# Side-chain edits in a minibinder against a DUF4180 protein

The target is a DUF4180 domain-containing protein from Cytophagales.

Target sequence: MQVVLDSANINICYDPARKRLYQTWKGYLSVEEFIIAIDISLEYFRKHDINSILSDTTDQAVLAKEGSDYAARVTQEMVKLGLEKIAFVMPKSFFAKLAVEDYTRNTHGRMVGHFSTREEADNWLDKIN

Starting binder sequence: SEEELNAQLDALELELEREVEARVARVRERFGVSEEPEDPDSEAAVAAQAIILAIQDRARRKYDALSEALVEEHERQ

Predicted starting complex, target first:
């Protein structure tokens, strides 16, 4: 597992064995910080063999709609680069949960999964073979 | 302080959540649909869902505007 980004509010790791990015979001991020983290994830898709994302949003605070809209647009590029499935560990925050649900509606439903735990999310993503 | 800002943001979210829940409940009552409708494709369920999504979207935009104002005020301090 390689550390891609590590800050107070966002950790991103890459697992080449699983072809997976792990994103862990905590607390409040500005839209600018969120966009930077999404762009770094996209850069990794361009340089590495990646087919899945586990996005742990359990402790993510509310994100402005501009940010979630950006993530949905970038996802379309990631699909062209090999993304097959995205698993969310669902947030506790009311508006953060609405943001994840909105993202899911704007994405192909079969590729997005919602889970209560990282273990369930990982197990679902492991079925990509 | 950052702790005071976070407390204000949490309070704002809770208030708006309660408003959304109240409005969504009234929409469901008006259209005669439950949270998990027996026929989600019925005209009533489709109409109610469209209104519920609009209520939620408006609340997200309201939170965005009000939270931005709180952050700006604290940054001036």
């Amino acid at each position: 597992m390689q550390v891609v980004l590590d800050s107070a509010n966002i950790n991103i790791c890459y697992d080449p064995a699983r072809k997976r990015l792990y994103q862990t979001w905590k607390g409040y991020l500005s839209v600018e910080e969120f966009i930077i983290a999404i762009d770094i994830s996209l850069e990794y898709f361009r340089k590495h063999d990646i087919n899945s994302i586990l996005s742990d949003t359990t402790d993510q605070a509310v994100l402005a709609k501009e940010g979630s809209d950006y993530a949905a647009r970038v996802t379309q590029e990631m699909v062209k680069l090999g993304l097959e499935k995205i698993a969310f560990v669902m947030p506790k925050s009311f508006f953060a949960k609405l943001a994840v649900e909105d993202y899911t509606r704007n994405t192909h439903g079969r590729m997005v999964g919602h889970f209560s735990t990282r273990e369930e999310a990982d197990n679902w993503l492991d079925k990509i073979n | 302080s950052e702790e005071e800002l976070n407390a204000q943001l949490d309070a704002l979210e809770l208030e708006l959540e309660r408003e959304v829940e109240a409005r969504v409940a009234r929409v469901r009552e008006r259209f005669g649909v439950s949270e998990e409708p027996e026929d989600p494709d019925s005209e009533a369920a489709v109409a109610a869902q469209a209104i519920i999504l609009a209520i939620q979207d408006r609340a997200r935009r309201k939170y965005d505007a009000l939270s931005e104002a709180l952050v700006e005020e604290h940054e001036r301090q």

All structures here are predicted, and every outcome is computed from their interfaces rather than measured.

1. The first variant is Glu13→Trp + Glu17→Lys + Gln56→Lys. On the binder's first helix, Glu13 hydrogen-bonds to target Ser93 and the backbone of Phe94 and Phe95, while Glu17 rests against Phe94. Gln56, on the second helix, touches target Leu98. Predicted binding is greatly reduced relative to the start, and no reliable complex emerges. Tryptophan may be too bulky for the glutamate's polar niche, but any of the edits could be responsible.

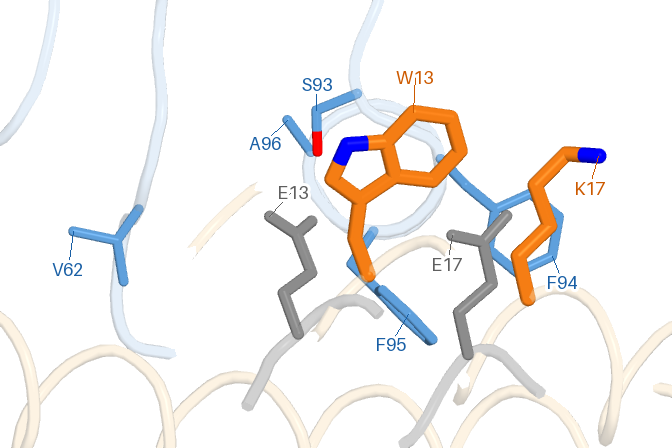
Glu13→Trp and Glu17→Lys near target Ser93, Phe94 and Phe95, with old side chains gray, new ones orange and target residues blue. Each close-up shows one of several predicted models, with close polar atoms joined by dashes; a bond that most other predictions lack is treated as absent in the text.

2. Glu13→Leu + Asp57→His + Asp64→Ile is also made on the starting design. On the second helix, Asp57 grazes target Lys65, and Asp64 touches Ala64 and hydrogen-bonds to the Lys65 backbone. The combination is predicted to be strongly deleterious, leaving the binder's placement uncertain. Leucine and isoleucine side chains cannot hydrogen-bond, so losing both polar anchors together is a plausible cause.

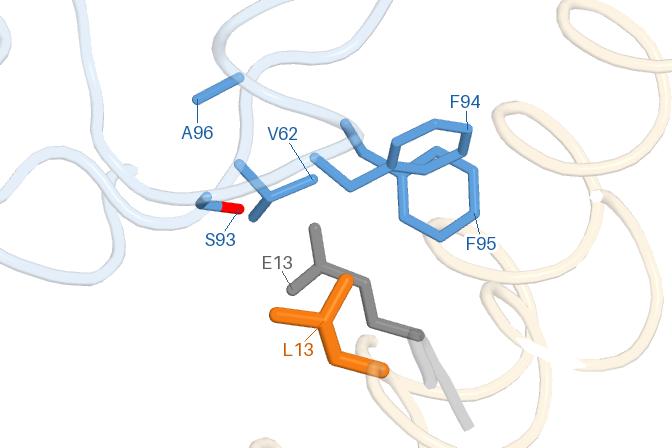
Glu13→Leu beside target Ser93, Phe94 and Phe95.

3. Ala59→Lys lengthens a second-helix residue that lies against target Phe95. Predicted binding is essentially unchanged, so the starting design remains the current lead. Lysine keeps the contact, probably through its hydrocarbon stem, and binder Val71 now reaches target Tyr28.

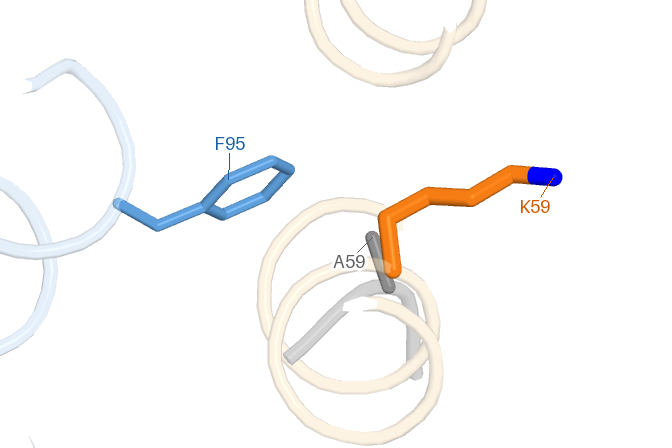
Ala59→Lys next to target Phe95.

4. Glu17→Gln + Ala59→Gly + Asp64→Ser alters the residues facing target Phe94, Phe95 and Ala64–Lys65, respectively. Predicted binding is improved, and all three edits enter the current lead. Gln17 still meets Phe94, while Gly59 and Ser64 only brush the target. Binder Val20 gains contact with Phe95, Glu21 with Phe94, and Glu68 with Tyr28. Smaller or uncharged side chains may let the helices settle differently, though no edit can be credited alone.

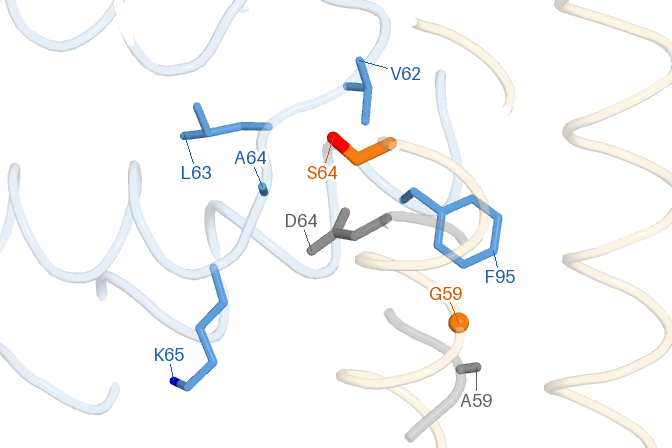
Asp64→Ser and Ala59→Gly with target Val62, Ala64, Lys65 and Phe95.

5. Gly59→Ala + Tyr63→Phe + Ser64→Asp reverses two of those edits, at positions that now skim the target. It also removes the hydroxyl from second-helix Tyr63, which lies against target Val62 and Phe95. The set is predicted to be neutral and is not kept. Phe63 holds the same contacts, suggesting that the ring matters more than its hydroxyl. Ala59 and Asp64 recover their original interactions, but the new contacts of Val20, Glu21 and Glu68 disappear, perhaps offsetting that.

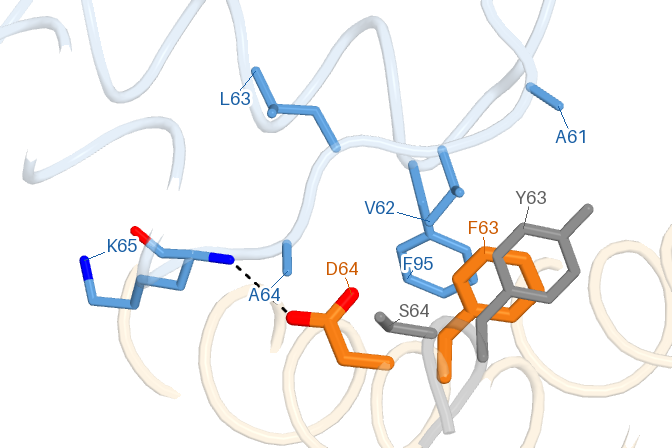
Tyr63→Phe and Ser64→Asp near target Val62, Ala64, Lys65 and Phe95.

6. Ser64→Asp alone replaces a serine that sits lightly against target Val62 and Ala64. Predicted binding stays about level, and the current lead keeps serine. Aspartate restores the hydrogen bond to the Lys65 backbone, but binder Arg60 loses target Leu98 and lies close to the like-charged Lys65. These effects may cancel.

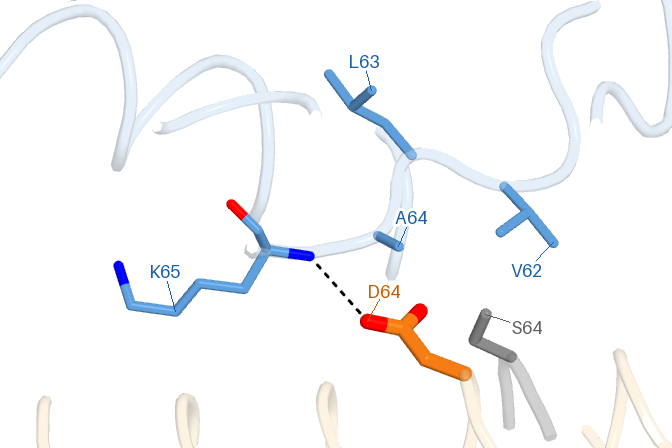
Ser64→Asp beside target Leu63, Ala64 and Lys65.

7. Arg60→His edits a well-connected second-helix residue. The arginine forms a salt bridge with target Asp102, hydrogen-bonds to Ser68 and the backbone of Leu63 and Ala64, and touches Lys65, Phe95, Leu98 and Ala99. The edit is predicted to be neutral, and arginine stays. Histidine retains only the Leu63 hydrogen bond and contact with Phe95 and Ala99, so the salt bridge seems dispensable.

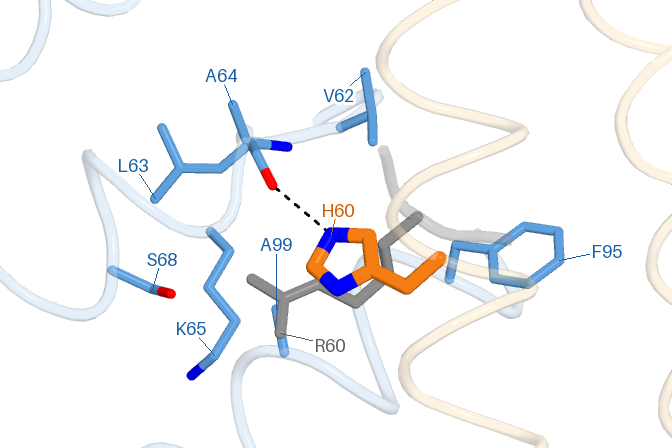
Arg60→His among target Leu63, Lys65, Ser68, Phe95 and Ala99.

8. Leu9→Arg changes a first-helix residue with no consistent target contact. This edit is predicted to be beneficial and joins the current lead. Arg9 lies against target Tyr28, binder Asn6 also reaches that residue, and Asp10 hydrogen-bonds to it. Arginine's long chain and flat, charged tip suit aromatic rings, and the added patch apparently outweighs Arg60's lost hydrogen bonds to target Leu63 and Ser68.

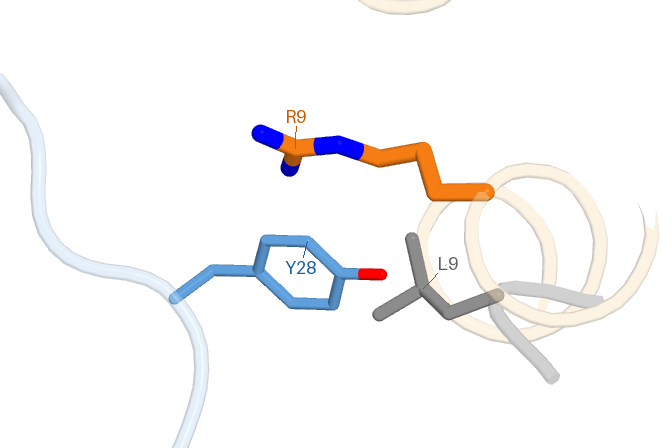
Leu9→Arg next to target Tyr28.

9. Arg60→Trp replaces an arginine that now pairs with target Asp102, touches Phe95, Leu98 and Ala99, and sits near the positive Lys65. Predicted binding shows no clear change, and the current lead stands. Tryptophan hydrogen-bonds to the Leu63 backbone and spreads across Lys65, Ser68, Phe95, Ala99 and Asp102. Its broad surface may compensate for the missing salt bridge.

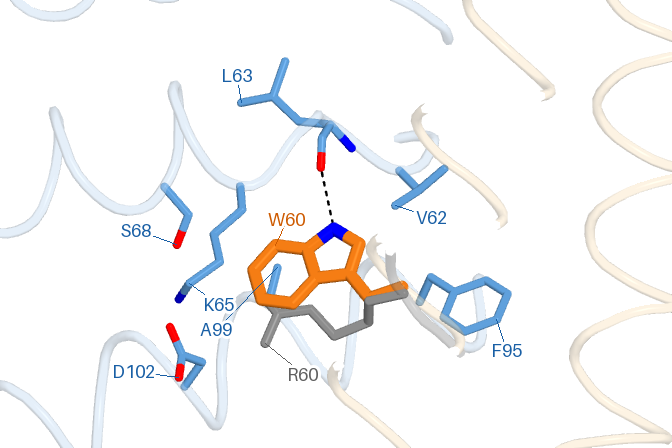
Arg60→Trp among target Leu63, Lys65, Phe95, Ala99 and Asp102.

10. Asn6→Gln adds a methylene to a first-helix side chain touching target Tyr28. Predicted binding is reduced, so asparagine is retained. Gln6 makes no lasting contact, and binder Asp10 loses its hydrogen bond to Tyr28. Both residues are amides, which suggests that this patch is sensitive to side-chain length.

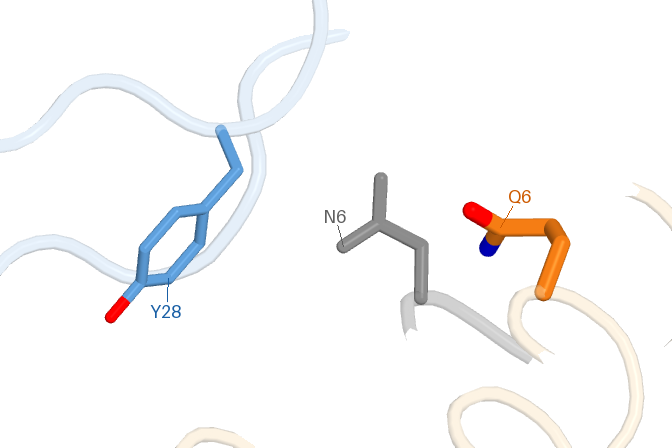
Asn6→Gln near target Tyr28.

11. Leu16→Asp edits a first-helix residue that rests on target Phe95. It is predicted to be deleterious and is dropped. Aspartate still touches the ring, but partly burying a carboxylate against a nonpolar surface probably costs favorable interactions with water. A contact can survive while its chemistry worsens.

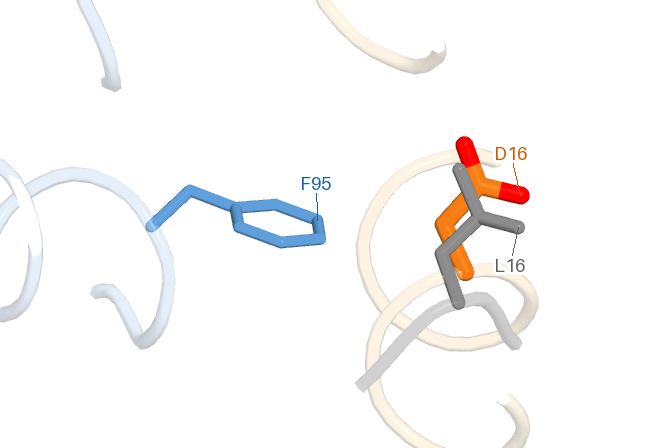
Leu16→Asp against target Phe95.

12. Arg9→Val + Gln17→Leu + Arg60→Leu makes three binder positions hydrophobic. Arg9 touches target Tyr28, Gln17 touches Phe94, and Arg60 pairs with Asp102. Predicted binding is sharply reduced, and the current lead holds. Leu17 keeps Phe94, and Leu60 finds nonpolar neighbors in target Val62, Phe95, Leu98 and Ala99. However, Val9, Asn6 and Asp10 all lose Tyr28, Glu13 loses its hydrogen bond to the Phe95 backbone, and the salt bridge goes. Disruption around Tyr28 likely contributes, although the edits cannot be separated.

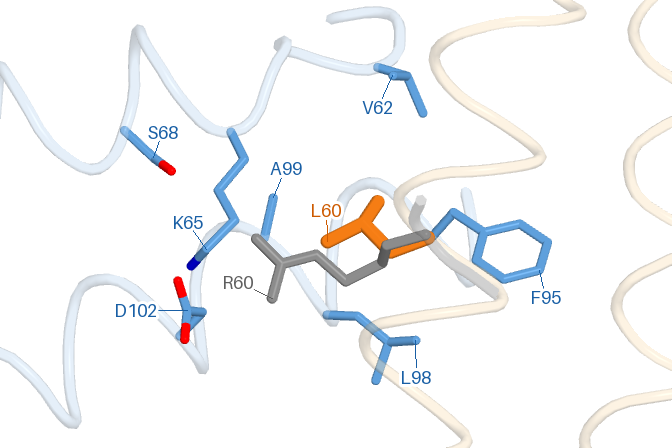
Arg60→Leu among target Val62, Phe95, Leu98, Ala99 and Asp102.

13. Glu13→Ser shortens the residue that hydrogen-bonds to target Ser93 and the backbone of Phe94 and Phe95. The edit is predicted to be neutral and is not adopted. Serine only grazes Ser93 and Phe95, and the contacts do not explain why losing those bonds costs so little. The trouble in variants 1 and 2 therefore may involve what replaced glutamate, or the accompanying edits.

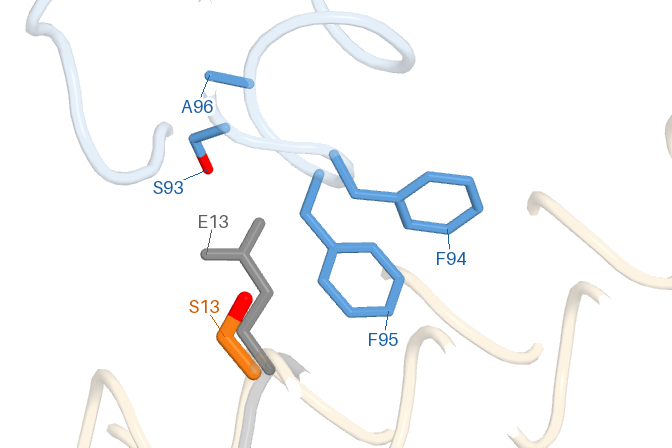
Glu13→Ser beside target Ser93, Phe94 and Phe95.

14. Glu13→Arg + Glu21→Asp + Arg60→Gln changes the binder's partner for target Ser93, a first-helix neighbor of Phe94, and the partner for Asp102. Predicted binding is greatly reduced, with no dependable binding arrangement, and the variant is discarded. Arginine is poorly suited to backbone NH groups that can donate hydrogen bonds to glutamate, but the other edits may share the blame.

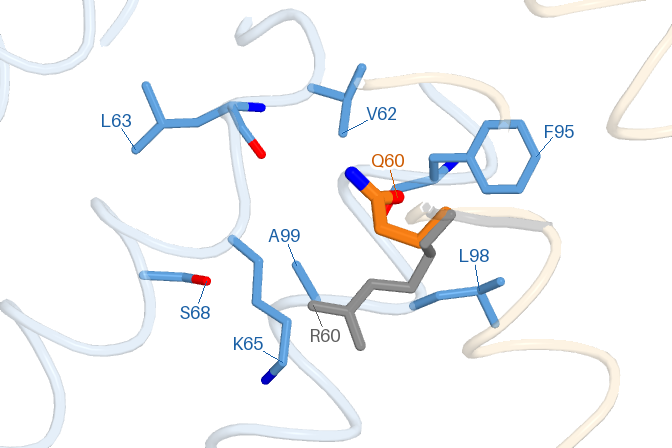
Arg60→Gln laid onto the earlier design's pose, near target Lys65, Ser68, Phe95 and Ala99.

15. Glu13→Leu + Gln17→Tyr + Gln56→Met replaces polar residues facing target Ser93–Phe95, Phe94 and Leu98, respectively. The set is predicted to be strongly deleterious and is set aside. Again the binder cannot be placed reliably. Every variant with a large nonpolar or positive residue at binder position 13 behaves this way, which suggests a poor fit there, though each carries other edits.

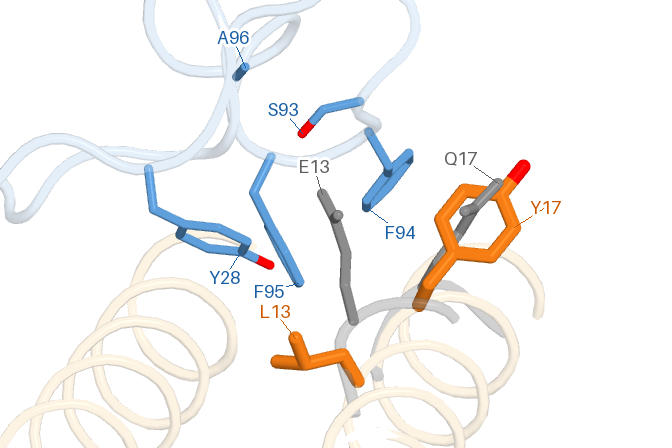
Glu13→Leu and Gln17→Tyr laid onto the earlier design's pose, near target Ser93, Phe94 and Phe95.

16. Ser64→Asp is now made on the current lead containing Arg9, where the serine just reaches target Ala64. Predicted binding is improved, and the edit is kept. Asp64 sits against Ala64 and hydrogen-bonds to the Lys65 backbone, while binder Arg60 regains its bond to target Ser68. That bond was already present when variant 6 made the same edit, which may explain the different outcomes. An edit's value can depend on its background.

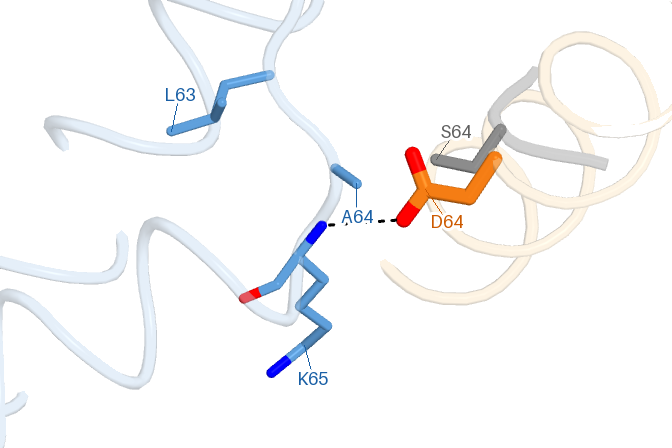
Ser64→Asp with target Leu63, Ala64 and Lys65.

Variant 16 is the best design overall, with a confidently modelled interface and predicted binding greatly improved over the start. Its net edits are Leu9→Arg + Glu17→Gln + Ala59→Gly.

Final binder sequence: SEEELNAQRDALELELQREVEARVARVRERFGVSEEPEDPDSEAAVAAQAIILAIQDRGRRKYDALSEALVEEHERQ

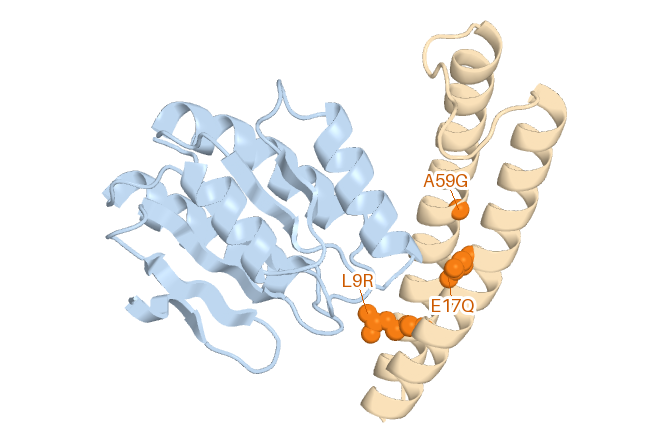
The whole final complex, with the target pale blue, the binder pale orange and side chains that differ from the start shown as orange spheres.

The predictions favor a binder that covers target Phe94 and Phe95 with nonpolar surface, supplied here by Leu16, Val20 and an aromatic ring at position 63, with Gln17 and Glu21 alongside Phe94. They also favor engaging target Tyr28 through Arg9, Asn6 and Asp10, and, with that patch in place, anchoring Asp64 to the target's Lys65 backbone. Binder position 13 accepts glutamate or small, polar serine. Position 60 accepts arginine, histidine or tryptophan, each able to combine hydrogen bonding with contact to target Phe95 and Ala99, and position 59 appears tolerant. The choices to avoid are aspartate at position 16, glutamine at position 6 and, on evidence from combined edits only, valine at position 9 and large nonpolar or positive side chains at position 13.